The binder covers a helical face of Csm2, a bacterial CRISPR system Cms protein, where a methionine, a proline and a tyrosine lie among positively charged lysines and arginines. The binder's first two helices rest against this face, and an acidic tail follows its third.

Target sequence: MTMIHTIMTADESGKELVQHAERLAAALVNENVTRTKIRGIFTEVRQIEAMWRTEGRQADALRRLMMLKPKLAYQTARTPALAQLKDALSEAIDEVEKCPAERRDAAFDRFVDLFEAILAYHRARGGRD

Starting binder: HMTPLEKYQAEVPDIFEIAPNVFAAALKEFKADELKKNGGILDEAEFASYARELASELMQLVPADIKHAKAKLLRRLNGEDDDDDDDDDQ

Predicted complex (target, then binder):
Amino acid sequence: MTMIHTIMTADESGKELVQHAERLAAALVNENVTRTKIRGIFTEVRQIEAMWRTEGRQADALRRLMMLKPKLAYQTARTPALAQLKDALSEAIDEVEKCPAERRDAAFDRFVDLFEAILAYHRARGGRD
Amino acid sequence: HMTPLEKYQAEVPDIFEIAPNVFAAALKEFKADELKKNGGILDEAEFASYARELASELMQLVPADIKHAKAKLLRRLNGEDDDDDDDDDQ
């Protein structure tokens, strides 16, 4: 059982989410991953979120979310320092897809919360533009 | 010490190598997952749809990366400061 699995399926208080996001953001800063490199990914997530919250569009949004995995793989092959971010997000995406339908909204919310926390901590630790 | 042109010349071949490899790996993974979910039966229409969409997404990323690398080269050749990690939050 991985930390991401715990964050996505249990972690009622959000404690593990916050702690892991802080650790991952510190690693990204130490590897000189810039806010510009992360922002493009986050823009896609915000578009997926908007679609997810639109009635009748959740299946399309899930498809777009699954498509994010190979896009992350491409970006990481171009910028190896993104590997930890890619692994965390890819695992979280898998958890959204495989959870029972009645929990999928909550799982998706946790995916967005995780990425938002990573971005916030990256900015707070002085991540370069 | 690489010149701006040498950096550009190294970057473009890497882009063209990476994209097909990512495409092939993602298709292999998608196919394996579909076979597992459907008891060894591949939904050919869904596979084709996934393949077309992924190809479209990567074809957008590849030209964008090449355009960015070209812009970096031109800025360096014109004596401009090239900050390819710059945050444009303004």
């Amino acid at each position: 059982m991985t930390m991401i699995h715990t964050i996505m399926t249990a972690d009622e208080s959000g404690k593990e989410l916050v702690q892991h996001a802080e650790r991952l953001a510190a690693a990204l800063v130490n590897e000189n991953v810039t806010r510009t490199k992360i922002r493009g990914i986050f823009t896609e997530v915000r578009q997926i979120e908007a679609m997810w919250r639109t009635e009748g569009r959740q299946a399309d949004a899930l498809r777009r979310l699954m498509m994010l995995k190979p896009k992350l793989a491409y970006q990481t092959a171009r910028t190896p320092a993104l590997a930890q971010l890619k692994d965390a997000l890819s695992e979280a995406i898998d958890e959204v897809e495989k959870c029972p339908a009645e929990r999928r909204d909550a799982a998706f919310d946790r995916f967005v919360d995780l990425f938002e926390a990573i971005l916030a901590y990256h900015r707070a630790r002085g991540g370069r533009d | 010490h690489m010149t701006p042109l040498e950096k550009y010349q190294a970057e473009v071949p890497d882009i063209f190598e990476i994209a097909p490899n990512v495409f092939a790996a993602a298709l292999k993974e998608f196919k394996a997952d579909e076979l597992k979910k459907n008891g060894g039966i591949l939904d050919e229409a869904e596979f084709a749809s996934y393949a077309r969409e992924l190809a479209s997404e990567l074809m957008q990323l590849v030209p964008a990366d090449i355009k960015h690398a070209k812009a970096k080269l031109l800025r360096r050749l014109n004596g401009e400061d090239d900050d390819d990690d710059d945050d444009d939050d303004q």

All structures, and all verdicts on whether a change helps, harms or preserves binding, are computed rather than measured. Each round modifies the running best, initially the starting binder, and every change is to a binder residue.

## Round 1

What does K31R/A55F/D89N do? Computed binding goes down sharply, and the changes are dropped. Of the original residues, only D89 even grazes the target, at R39, yet the variant cannot be placed reliably. A bulky phenylalanine at position 55 might disturb the binder's fold, but its effect is not isolated.

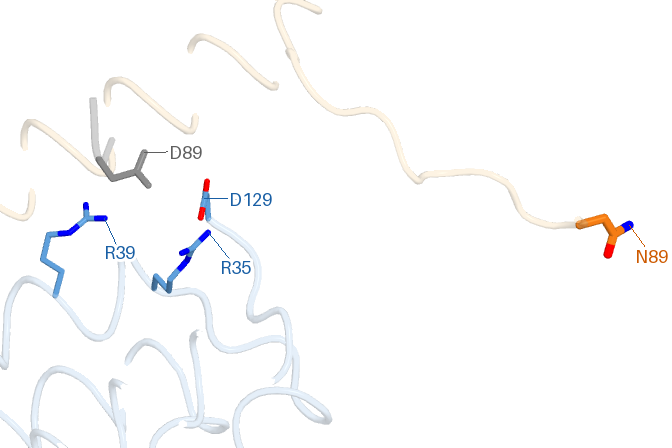
D89N, overlaid on the earlier pose, with the old side chain gray, the new one orange and target R35, R39 and D129 blue. Only one of the repeated predictions is pictured each time, with dashes for its possible hydrogen bonds; the description keeps to bonds found in a majority of the models.

## Round 2

How does D81P/D89N fare? Predicted binding is essentially unchanged, so the starting binder stays. Position 81 makes no lasting contact before or after. Position 89 loses its light touch on target R39, while binder D85 settles against target T36, suggesting that these tail contacts matter little.

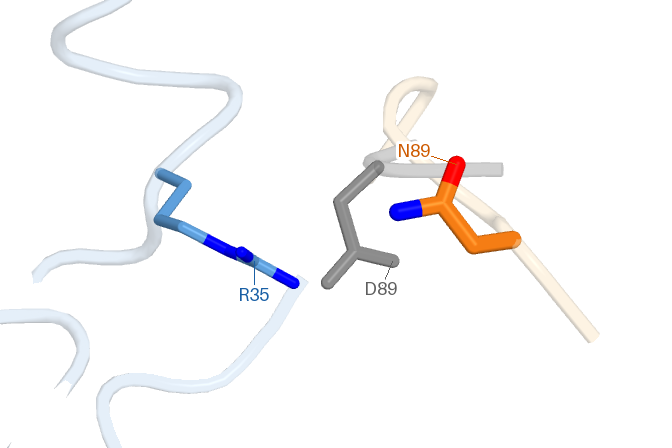
D89N near target R35, with the old binder overlaid on the new pose.

## Round 3

What happens with P20K/D89N? Predicted binding is greatly improved, and this becomes the running best. The contacts do not explain it: position 20 has no steady partner, and N89 merely brushes target D129 where D89 brushed R39. Removing a proline could steady the first helix beside binder I18, A19 and V22, although neither change is tested alone.

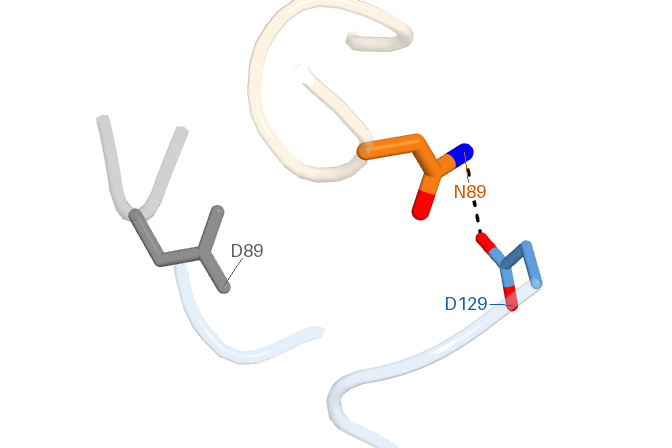
D89N near target D129, with the old binder overlaid on the new pose.

## Round 4

Does E17Q/Q60K make a difference? It is predicted to diminish binding and is set aside. Neither position engages the target, but binder E11 stops resting against target R78, which gains a salt bridge to binder D14. Both changes make the binder more positive, which may suit this basic face poorly.

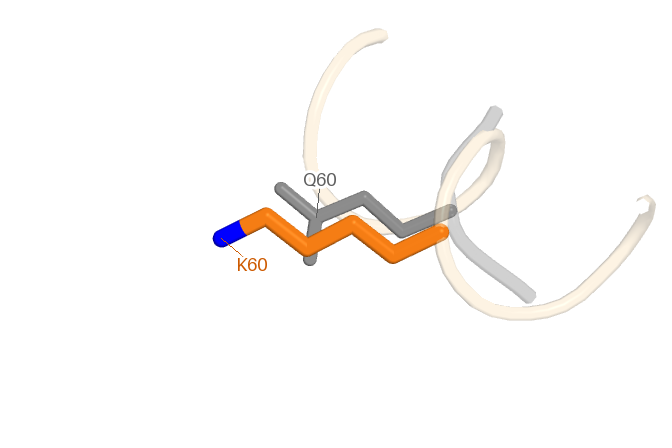
Q60K, with no target residue close enough to draw.

## Round 5

What comes of E53T/Q60K? Computed binding falls steeply, with no dependable pose, and the pair is discarded. Binder E53 forms a salt bridge with target R63 and lies against M67. A short, neutral threonine cannot supply that charge pairing, a plausible cost, though Q60K may contribute from outside the interface.

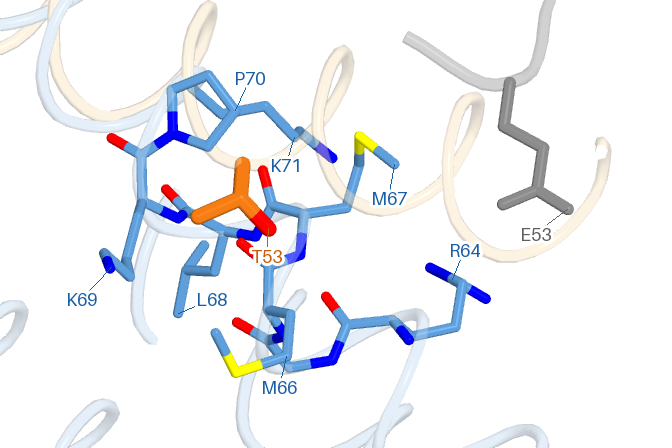
E53T, overlaid on the earlier pose, beside target residues R64 through K71.

## Round 6

How does the binder respond to A24P/K31R/H68R? Predicted binding is greatly reduced, and the running best stands. None of the replaced residues holds the target steadily, so their contacts cannot explain why no clear pose emerges. Proline lacks the backbone hydrogen that a helix needs and may distort the first helix, but the arginines cannot be ruled out.

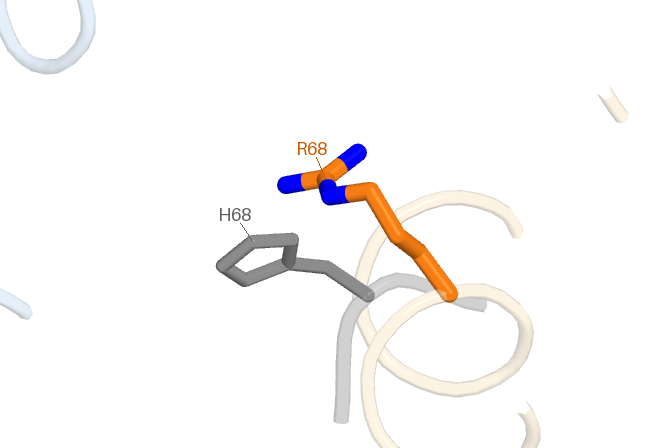
H68R, with no target residue within drawing range.

## Round 7

What about E29N/L58F? Computed binding goes far down, and neither change is kept. Binder E29 only skims target K69, while binder L58 sits against target Y74. Phenylalanine might crowd that tyrosine, and asparagine removes a charge near the lysine, but the variant's placement is too uncertain to tell.

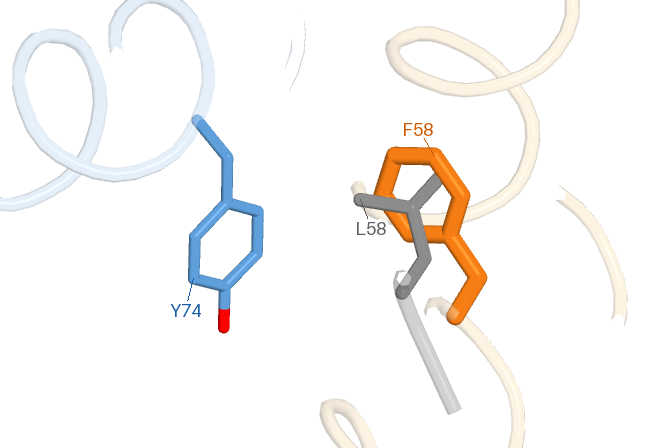
L58F, overlaid on the earlier pose, beside target Y74.

## Round 8

Where does V22F/E57D lead? To a large drop in predicted binding, so it is left behind. F22 adds target A73 to the valine's contacts with P70 and Y74, but binder I18 and A19 lose their hold on Y74, as though the ring props the helix away. The shorter D57 keeps the salt bridge to target K71 and is no longer close to the like charge of E44, but it gives up M67.

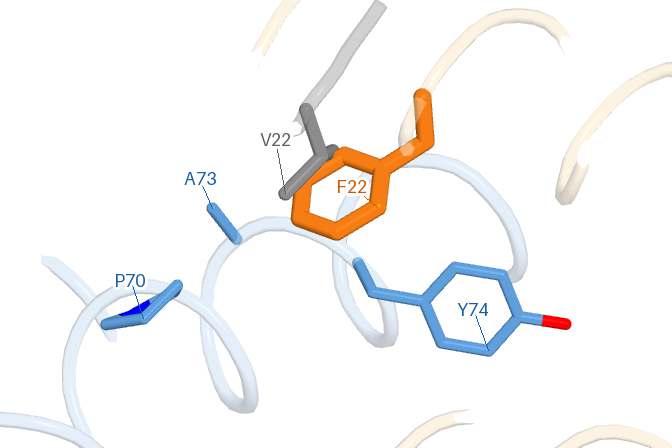
V22F against target P70, A73 and Y74.

## Round 9

What is the effect of I18L/E46R/V62E? The set is predicted to diminish binding severely and is rejected, with no reliable pose. In the running best, I18 nestles among target Y74, A77 and R78, binder E46 pairs with target R63, and binder V62 touches Y74. Reshaping the first contact, reversing a charge at the second or burying an acid at the third could each be costly.

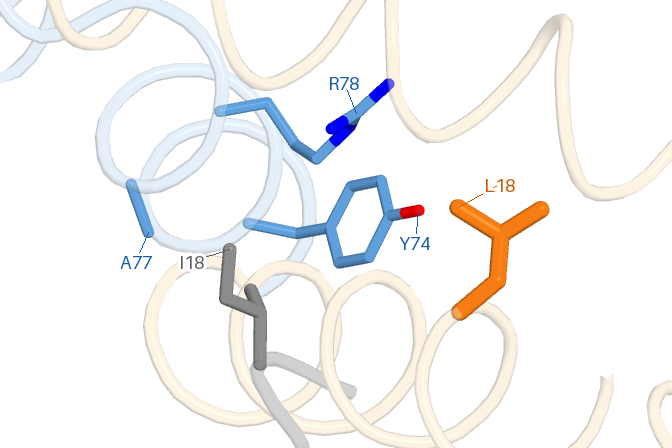
I18L, overlaid on the earlier pose, beside target Y74, A77 and R78.

## Round 10

How does A19G/L58V/L61I compare? Computed binding holds about level, and the running best is retained. I61 meets target K71 and Y74 as the leucine does. Meanwhile G19 only grazes Y74, and binder V58 and V62 lose steady contact with it. Some of the packing around this tyrosine therefore seems dispensable.

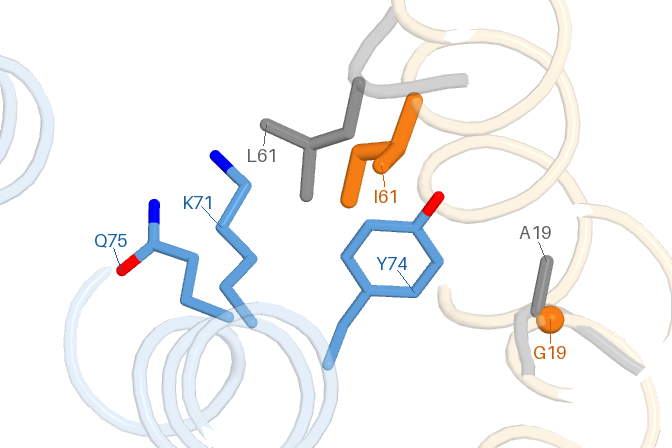
L61I and A19G near target K71, Y74 and Q75.

## Round 11

What follows from I15S/D65G? Predicted binding is much reduced, and the pair is dropped. Binder I15 lies along target R78, while binder D65 hydrogen-bonds to Y74 and forms a salt bridge with R78. Serine and glycine scarcely reach either partner, and binder E11 loses its packing against R78. A new hydrogen bond from the backbone of binder L61 to Y74 apparently cannot compensate.

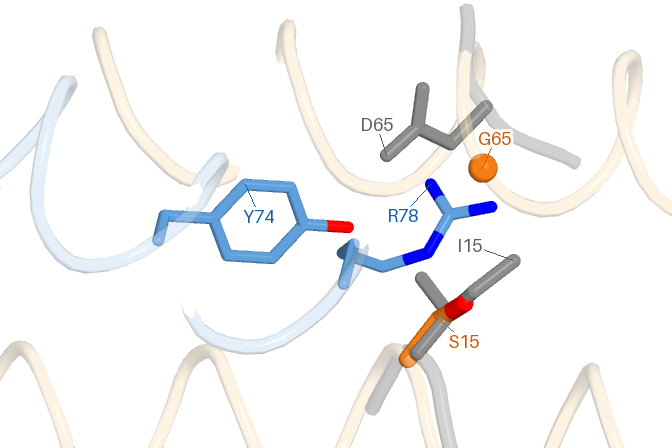
D65G and I15S beside target Y74 and R78.

## Round 12

And I15D/D65M? Computed binding goes down heavily, leaving the running best in place. The positions roughly trade roles: D15 takes over the hydrogen bond to target Y74 and the salt bridge to R78, while M65 leans on both. However, binder E11 and I18 lose their grip on R78, which suggests that the placement of the acid matters as well as its presence.

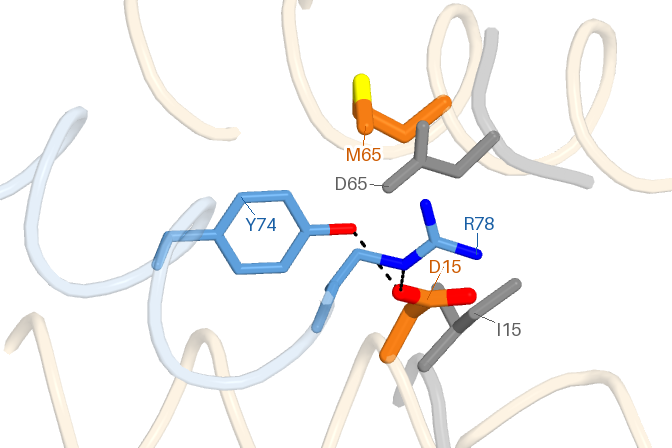
D65M and I15D beside target Y74 and R78.

## Round 13

What does I15W/E57W/D65E bring? A large loss of predicted binding, so none of it carries forward. E65 preserves the aspartate's contacts, and W15 still touches target R78, but binder E11 and I18 come away from that arginine. W57 lies against target K71 and Y74, giving up M67 and the K71 salt bridge. Added bulk and lost charge pairing are both plausible causes.

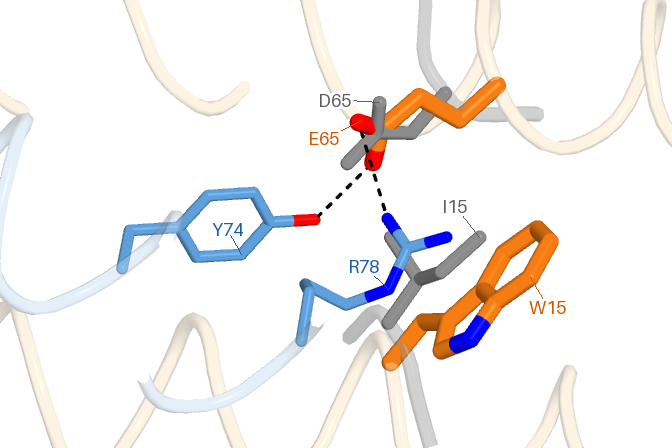
D65E and I15W beside target Y74 and R78.

## Round 14

How does I18F/N89K turn out? Computed binding drops a long way, and the variant, which finds no convincing pose, is discarded. The space that binder I18 fills among target Y74, A77 and R78 may be too tight for an aromatic ring. Binder N89 only brushes target D129, though a lysine there could also play a part.

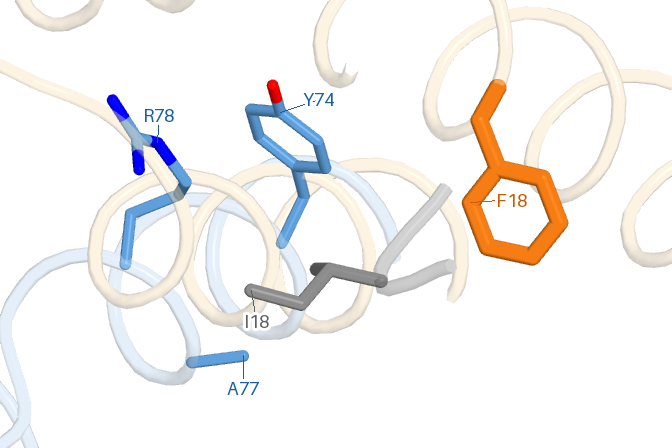
I18F, overlaid on the earlier pose, beside target Y74, A77 and R78.

## Round 15

Does L54I/L61A alter anything? Predicted binding is reduced, and both leucines stay. I54 keeps the contacts with target M67 and P70. A61 still touches target Y74 but no longer reaches K71, and binder A19 slips off Y74. Alanine may be too small here, although isoleucine's different branching at 54 could also matter.

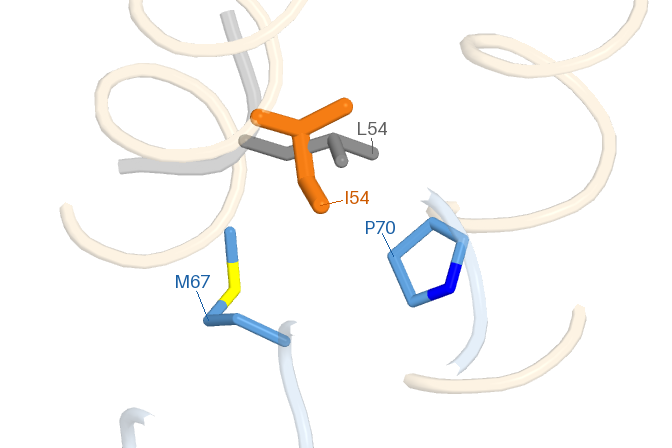
L54I against target M67 and P70.

## Round 16

What results from F23A/P63I/E80L? The set is predicted to boost binding and joins P20K/D89N in the running best. None of these positions contacts the target steadily before or after, and binder S49 loses its hydrogen bond to target R63, so the contacts offer no explanation. Replacing a proline might regularize the second helix near binder D65, but no single change can be credited.

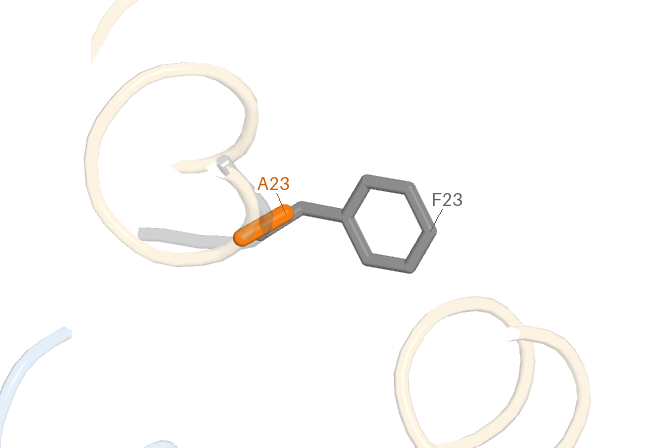
F23A, with no target residue near enough to show.

## Round 17

How does E11K/D65E perform? Computed binding goes down, and the pair is not adopted. Binder E11 forms a salt bridge with target R78, whereas lysine, sharing the arginine's charge, hardly touches it. E65 retains the hydrogen bond to target Y74 and the bridge to R78, while its packing shifts from Y74 to R78. The charge reversal is a reasonable suspect, though it is not isolated.

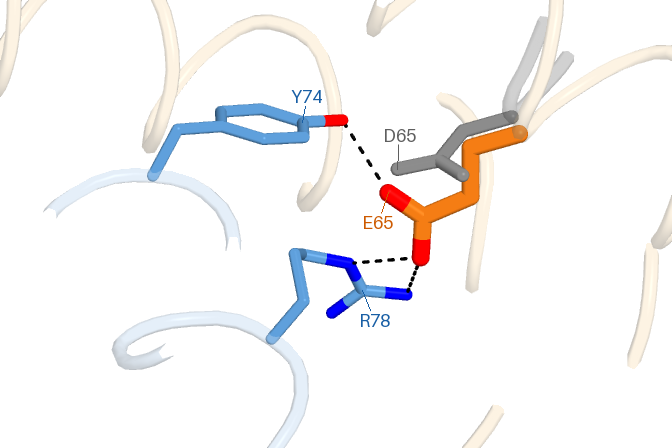
D65E beside target Y74 and R78.

## Round 18

What happens with V22I/L61V? Predicted binding is reduced, so the running best holds. I22 keeps target P70, A73 and Y74 as partners, and V61 keeps K71 and Y74. Elsewhere, binder E46 gains a salt bridge to target R63 as binder E29 loses its own to target K69. These contacts give no clear reason for the decline.

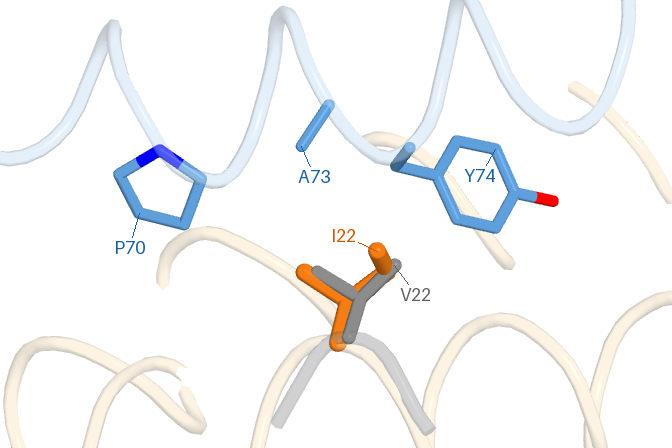
V22I against target P70, A73 and Y74.

## Round 19

What does E11F/V22L do? It is predicted to diminish binding and is set aside. F11 rests on target R78 but cannot form a salt bridge, and L22 keeps target A73 and Y74 while losing P70. Binder L58 gains contact with target K71, but binder I18 leaves R78, and binder L54 and E57 leave target M67, suggesting a shift in how both helices sit.

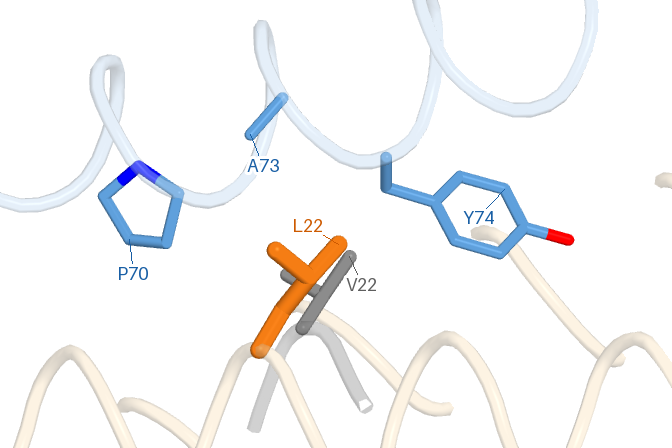
V22L against target P70, A73 and Y74.

## The resulting design

The best design overall comes from round 16 and carries P20K/F23A/P63I/E80L/D89N. Its predicted binding is greatly improved over the start, and its interface is modelled with confidence.

Final binder: HMTPLEKYQAEVPDIFEIAKNVAAAALKEFKADELKKNGGILDEAEFASYARELASELMQLVIADIKHAKAKLLRRLNGLDDDDDDDDNQ

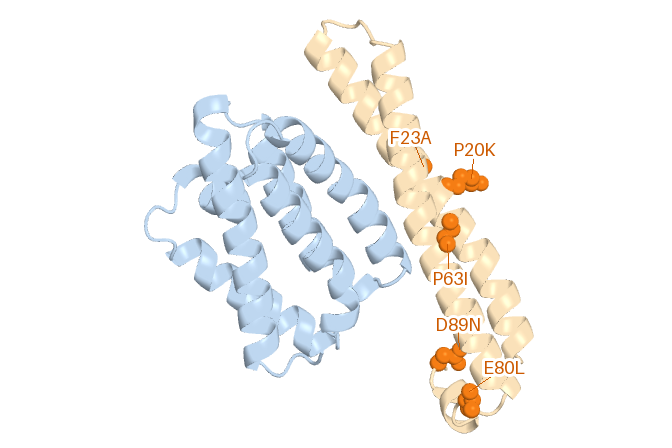
The final complex, with the target pale blue, the binder pale orange and side chains that differ from the start as orange spheres.

What does this target want from a binder? The predictions favor a nonpolar center bordered by complementary charges. Binder I15, I18, A19, V22 and A26 cover target P70, A73, Y74, A77 and R78, while binder Y50, L54, L58, L61 and V62 extend the cover from M67 to Y74. Moderately sized aliphatic side chains suit this center: isoleucine at 15 and 18, valine at 22, and leucine or isoleucine at 61. Positions 19 and 58 appear to tolerate smaller residues.

At the border, the predictions favor binder E11 and D65 for target R78, with D65 also hydrogen-bonding to Y74, and binder E57 for target K71. The final model also pairs binder E29 with target K69 and binder K37 with target E97.

Variants with aromatic residues at 15, 18, 22 or 58, or without the acids at 11, 53, 57 or 65, all have lower computed binding, although each carries other changes too. Both gains include the removal of a helical proline that has no steady target contact. The predictions thus favor keeping the contact face and its acids intact, avoiding extra bulk around target Y74 and R78, and keeping proline out of the helical stretches that carry the interface.